Reading a Minibinder's Interface, Step by Step

The starting design is a 75-residue minibinder that lays its helices and a strand against the target, a bacterial PQQ-binding-like beta-propeller repeat protein. Every structure and binding outcome here is computed, not measured.

Target sequence: MYAGTANDKVIKLAKDSGAIEAVYRCDDIVYSCATAPDGRYVFAGDSSSSIYCFDQNGERLWKLGTGCGSAFSMQFLDDRLYIVTTGGTLACIDAGEQAVSAAQGGSVPVPVDVKAAAGLTAVEPTQALQTTTDAAGGVIVECYPQGDRLRVRVLSPGFESGWNVQFPKNIREAGARYVVEGVRPAERGGFYRAYGEIRRLL

Starting design: QDNIFFIFDFPPGVDPEDAADFESEFFELNRVFRDFVRNLESDELYQRFAEVKQDFLDDFPAGFFDDVDIVTINV

The two are predicted to dock like this:
């Protein structure tokens, strides 16, 4: 079991006791982490656009600068680390045992852009919502403007007034109403999470 | 290891809707990213990932992450 924090560390926790098993120290605030199978390698991305590889004991094996922003999400698969950066780049880094050996011999891995920017026509988000005139069995929510944002609130009775509803941004239209399967309070309180199918109410 | 859950700890000044949007968009981005990495040849998955990535970056500039403690829990 792993715990990532907003400080400069990744912390490995024992699954059975919650005891700290290892600490992986970075040079700045950690945004993301990933592991190779069985925790053989631990990777981290920090706020200064650095990527780290550590062994299972917390020893730093290599560090690189991305040149394209800070990695805020990463996935390890088949000896490669895939990263998404704050600069919008999707990159791939050789991250297996051969890459570790090369880095210790002075050849630190270099990120490779997974897809070059192409002149693709922007795909408009499909407004693929089904519509309904009947709200039976669901919760009615309404999108409304507030300042420079579009917010969503519950209209159905029996819910906290003034709480916003977490709701997909790509389908928000001012004044639109929707039927959702349900809403539930967020664990930390103060807002709802919508779940299930979403339909536009006509 | 394959089922990573995110727990977020936001400072008190963060707007609850912004926190909710961050949680939803970050989870969706990670799910779509994982799916795409497991099928790199899929143009459909690439396009879906590119959309989710751009939506996320439009909503949350880099400094936003400095305000969030992210606890990753494998199940």
């Amino acid at each position: 079991m792993y715990a990532g924090t907003a400080n400069d560390k990744v912390i490995k926790l024992a699954k059975d006791s919650g005891a700290i098993e290892a600490v992986y120290r970075c040079d700045d605030i950690v945004y993301s982490c990933a592991t190779a199978p069985d925790g053989r390698y631990v990777f981290a991305g920090d706020s200064s656009s650095s990527i780290y590889c550590f062994d299972q004991n917390g020893e730093r094996l290599w560090k690189l600068g991305t040149g394209c922003g800070s990695a805020f999400s990463m996935q390890f698969l088949d000896d490669r680390l895939y990263i998404v950066t704050t600069g919008g780049t999707l990159a791939c880094i050789d991250a297996g045992e051969q890459a570790v050996s090369a880095a210790q011999g002075g050849s630190v891995p270099v990120p490779v852009d997974v897809k070059a920017a192409a002149g693709l026509t922007a795909v408009e988000p499909t407004q693929a919502l089904q519509t309904t005139t009947d709200a039976a069995g669901g919760v009615i929510v309404e999108c409304y403007p507030q300042g420079d944002r579009l917010r969503v609130r519950v209209l159905s009775p029996g819910f906290e007034s003034g709480w916003n509803v977490q709701f997909p941004k790509n389908i928000r239209e001012a004044g639109a109403r929707y039927v959702v399967e349900g809403v539930r309070p967020a664990e930390r309180g103060g807002f709802y999470r919508a779940y299930g199918e979403i339909r536009r109410l006509l | 290891q394959d089922n990573i859950f995110f727990i977020f700890d936001f400072p008190p000044g963060v707007d609850p809707e912004d926190a909710a949007d961050f949680e939803s968009e970050f989870f969706e981005l990670n799910r779509v990213f994982r799916d795409f990495v497991r099928n790199l040849e899929s143009d459909e998955l690439y396009q879906r990932f590119a959309e989710v990535k751009q939506d996320f970056l439009d909503d949350f500039p880099a400094g936003f992450f400095d305000d969030v403690d992210i606890v990753t829990i494998n199940v």

Acidic residues around the start of the binder's first helix face the target's R149, R151 and R172. The binder's L29, F33, V37, F49, F56 and L57 cover a largely hydrophobic stretch that includes the target's F72, Y82, V84 and L90, while its strand pairs with the backbone of target T5. Substitutions always refer to the binder.

Do D to Y at position 21, K to E at 53 and D to L at 69 affect predicted binding? They don't appear to. In a shifted pose, Y21 gives up salt bridges to target K169 and R172 but rests against target Q166 and F191. E53 loses a hydrogen bond to target G88, and L69 adds contact with target T5. Gains may offset losses, and the starting design stays.

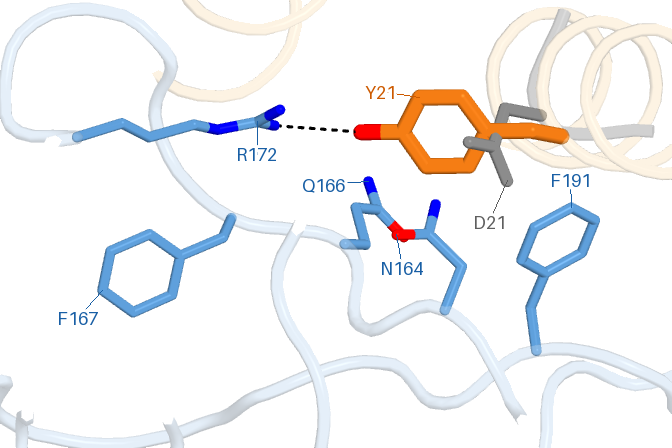
D to Y at position 21 near target Q166, R172 and F191, with the old side chain gray, the new one orange and target residues blue. Throughout, dashed lines are the polar contacts of just the one model drawn; only those that persist from model to model count as bonds in the text.

If we make D to N at position 21, L to I at 29 and L to M at 40, do we lose predicted affinity? No, it is about the same. Uncharged N21 has no stable partner, while I29 and M40 keep the hydrophobic contacts with target F72 and Y82. The salt bridges of D21 seem dispensable in this design, which remains the best so far.

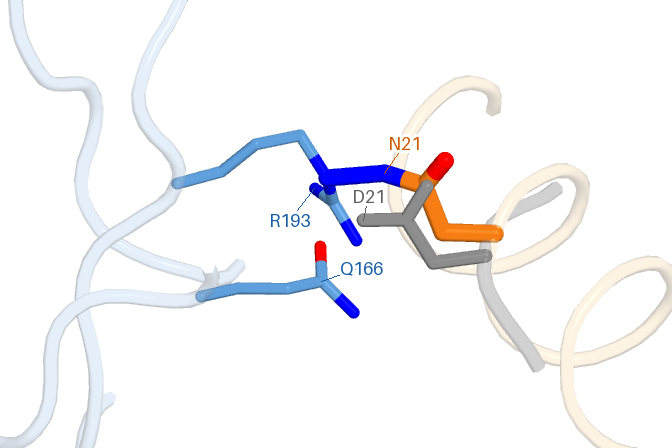
D to N at position 21, with target Q166 and R193.

Is predicted binding better after A to T at position 20, E to A at 23, E to K at 25 and F to Y at 49? No, it's worse. T20 loses contact with target Q166 and F191, and A23 cannot form the old salt bridges to target R188 and R193. Y49 still meets target V84 and L90. Removing acids and adding a lysine probably suits this basic surface poorly, and the set is dropped.

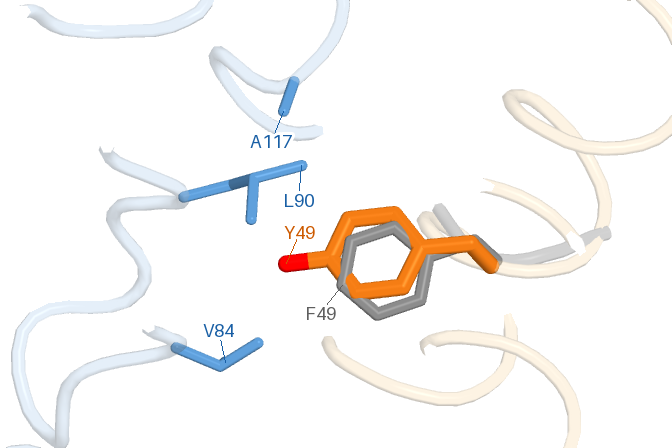
F to Y at position 49, with target V84, L90 and A117.

True or false: E to Y at position 17, L to E at 57 and A to V at 62 would favor predicted binding. False; it becomes far worse. Y17 still touches target R151 but loses the salt bridge, and V62 loses a backbone hydrogen bond to target Y31. In the second helix, E57 leaves target F72 and T86. A charge replacing that hydrophobic contact is a plausible cost, though not an isolated one. None is kept.

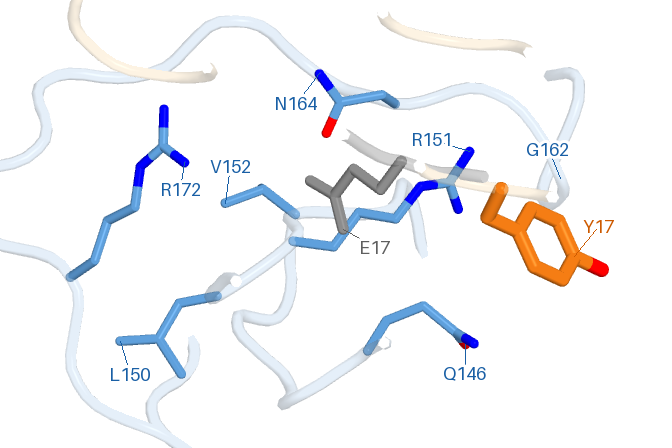
E to Y at position 17, with target residues including Q146, R151 and N164.

Would E to K at position 25, R to K at 34, F to Y at 56 and L to Y at 57 hurt the binder's predicted grip? Yes, badly. K25 reaches target F191 and K34 stays on target Q75, but both tyrosines lose target F72. Y57 instead hydrogen-bonds to the backbone of target T85 and T86. Those bonds apparently cannot replace the nonpolar packing, so the starting design stands.

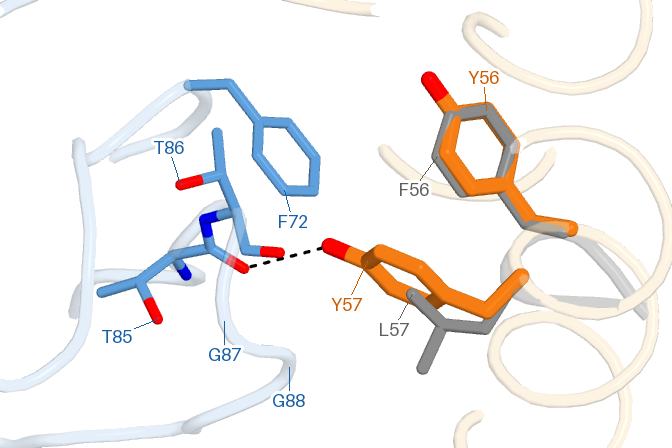
L to Y at position 57 and F to Y at 56, with target F72, T85, T86 and G88.

Do E to D at position 17, V to F at 37 and E to Y at 51 affect predicted binding? They seem to: it is far weaker. The variant has no reliable placement, so its contacts cannot be read. V37 sat against target Q75, L77 and Y82, where a bulky ring may not fit. The set is discarded.

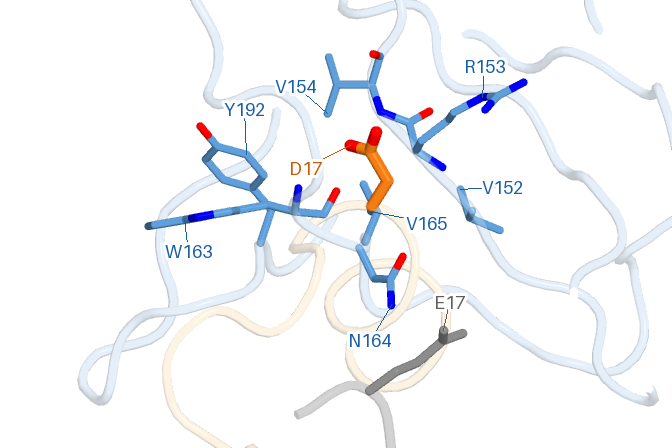
E to D at position 17, with the variant laid onto the earlier pose near target V152, W163 and N164.

If we make Q to L at position 1, N to T at 30, V to Y at 37 and I to Y at 70, do we lose predicted affinity? Yes, it falls sharply, and none is kept. Again the binder cannot be placed with confidence. N30 had hydrogen-bonded to target S73, and I70 had paired with target T5. Either could matter, but a second unplaced variant with a ring at 37 suggests limited room there.

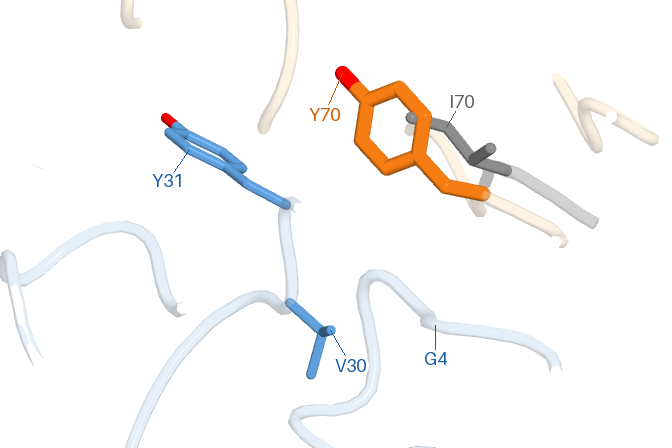
I to Y at position 70, with target G4, V30 and Y31.

Is predicted binding better after A to E at position 19, F to I at 26 and N to H at 30? Not better; about the same. E19 gains a salt bridge to target R188, I26 settles against target F72, and H30 preserves the hydrogen bond to target S73. Meanwhile the binder's D66 loses target I29 and Y31, perhaps canceling the gains. The starting design stays.

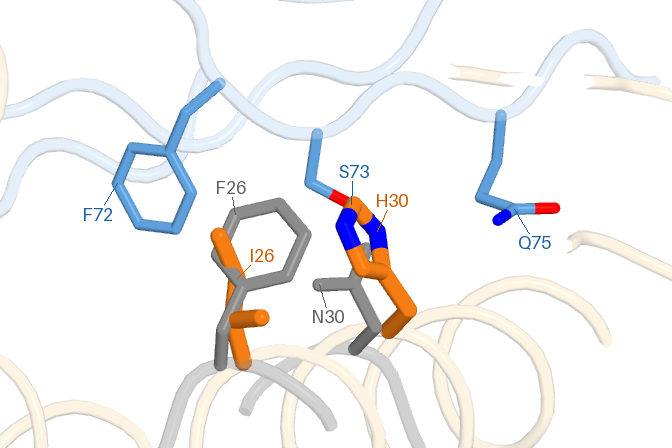
N to H at position 30 and F to I at 26, with target F72, S73 and Q75.

True or false: E to D at position 17, V to I at 71 and N to Q at 74 would favor predicted binding. False; it is essentially unaffected, and nothing is carried forward. The shorter D17 loses target R151, while I71 and Q74 only graze the target, like the residues they replace. Since D17 is tolerated here, its earlier companions F37 and Y51 become likelier causes of that collapse.

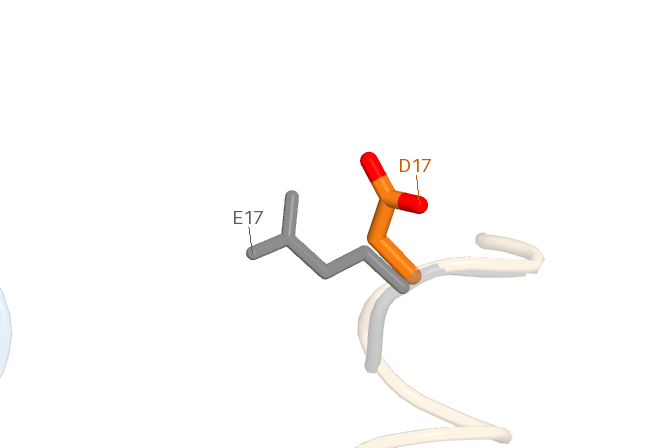
E to D at position 17, with no target residue close enough to draw.

Would P to L at position 16, E to Q at 25, F to L at 33 and R to H at 34 hurt the predicted grip? No, they improve it, giving a new best design so far. Q25, whose amide can donate and accept, hydrogen-bonds to target Q166 and lies against target F191. The smaller L33 keeps target Q75, V84 and L90, while L16 and H34 make little or no contact. The pose shifts, with the binder's D21 now bridging to target R151 and its S24 bonding to the backbone of target G189. A smaller residue at 33 may allow this reseating, but no substitution can be credited alone.

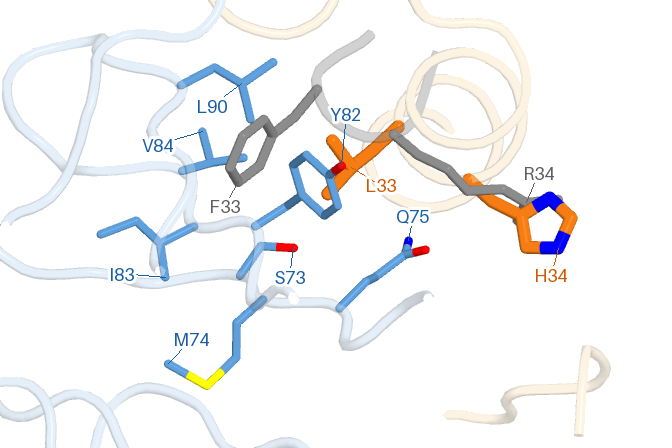
F to L at position 33 and R to H at 34, with target Q75, Y82, V84 and L90.

Do S to A at position 24, D to E at 59 and V to F at 75 affect predicted binding? They seem to: it weakens, so they are dropped. A24 lacks the hydroxyl that bonded to target G189. E59 keeps its salt bridge to target R172 and adds one to target R149, but F75 loses its light contact and the binder's N74 unpairs from target M1. The lost hydrogen bonds may outweigh the extra charge pair.

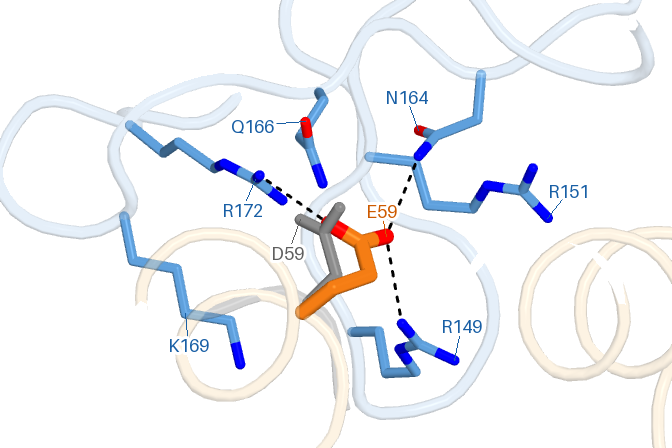
D to E at position 59, with target R149, N164, Q166 and R172.

If we make E to Y at position 28, R to L at 38 and F to L at 65, do we lose predicted affinity? Yes, it falls. Y28 trades a salt bridge to target R193 for a hydrogen bond and packing, and L38 cannot hydrogen-bond to target Q75. L65 retains target Y31 and F72 with a smaller surface. Any of these could be the cost, and none is kept.

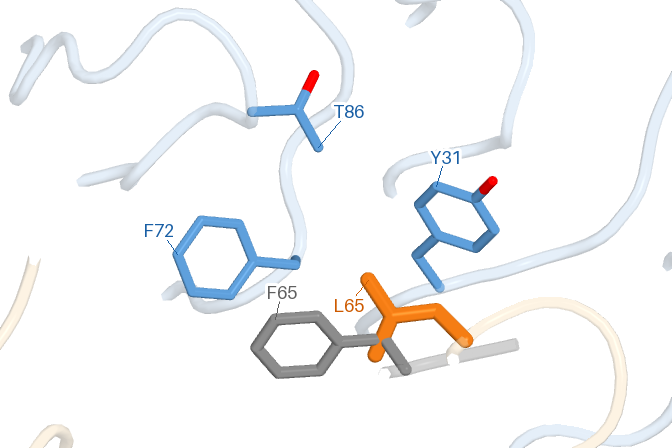
F to L at position 65, with target Y31, F72 and T86.

Is predicted binding better after D to N at position 21, R to L at 31, L to M at 40 and R to G at 48? No, it's worse, and the set is dropped. N21 loses the salt bridge to target R151, L31 loses one to target E187, and M40 loses a backbone hydrogen bond to target K115. G48 removes a positive charge near target R193, but glycine can destabilize a helix. N21 and M40 were tolerated earlier, so either the new pose or the other substitutions probably explain the difference.

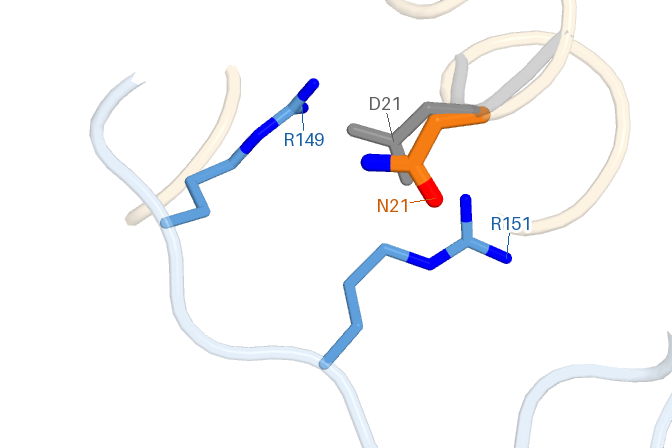
D to N at position 21, with target R149 and R151.

True or false: R to H at position 31, H to Y at 34 and F to W at 65 would favor predicted binding. False; they disfavor it and are not kept. Y34 gains packing against target Q75, and W65 adds target T86. However, H31 loses the salt bridge to target E187, and the binder's I70 unpairs from target T5. Losing that salt bridge in successive weaker variants suggests R31 is useful.

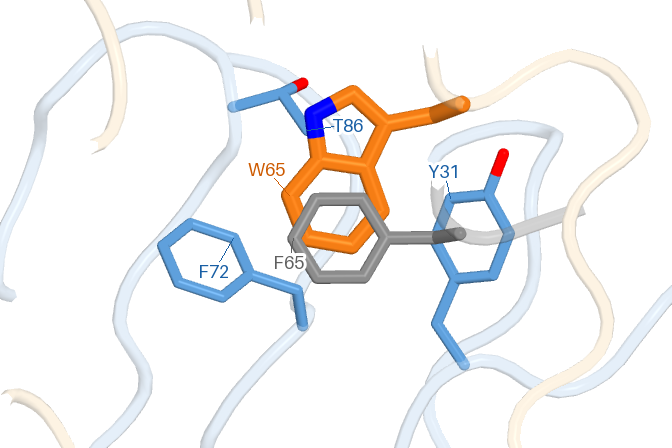
F to W at position 65, with target Y31, F72 and T86.

Would H to R at position 34, G to S at 63 and N to I at 74 hurt the predicted grip? No, they improve it and are carried forward. The restored R34 only brushes target Q75, and S63 has no stable contact. I74 gives up hydrogen bonds to target M1 and T35 and pairs backbone to backbone with target A3. Isoleucine favors strands and may steady this pairing, though its effect is not isolated.

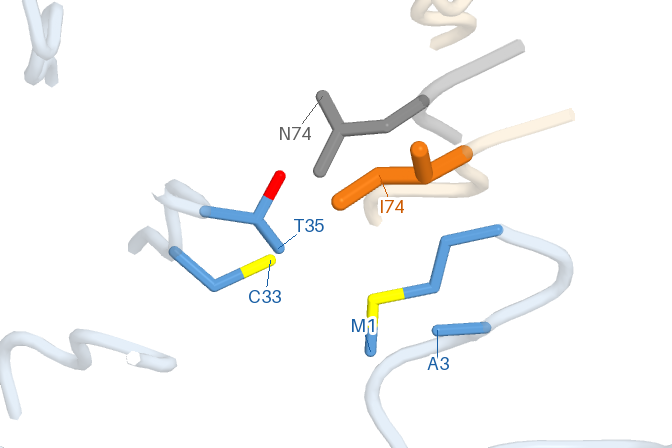
N to I at position 74, with target M1, A3, C33 and T35.

This is the best design overall, predicted to bind far better than the start, with a confidently modelled interface. It carries L16, Q25, L33, S63 and I74.

Final design: QDNIFFIFDFPPGVDLEDAADFESQFFELNRVLRDFVRNLESDELYQRFAEVKQDFLDDFPASFFDDVDIVTIIV

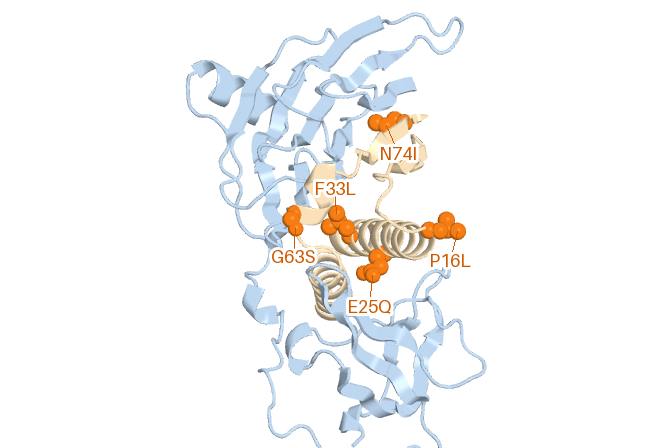
The final complex, with the target pale blue, the binder pale orange and side chains that differ from the start as orange spheres.

The predictions favor hydrophobic side chains at binder positions 26, 29, 56, 57 and 65 around target F72, and at 33, 36 and 49 over target V84 and L90, with a compact valine at 37. They favor acids at 18, 21, 28, 55 and 59 facing the target's arginines, and arginine at 31 opposite target E187. Serine at 24 and glutamine at 25 supply hydrogen bonds, while 72 and 74 pair with the target's backbone, with strand-friendly threonine and isoleucine. Although every substitution was tested in company, the predictions argue against rings at 37, charged or hydroxyl-bearing residues at 56 or 57, lysine at 25 and giving up R31.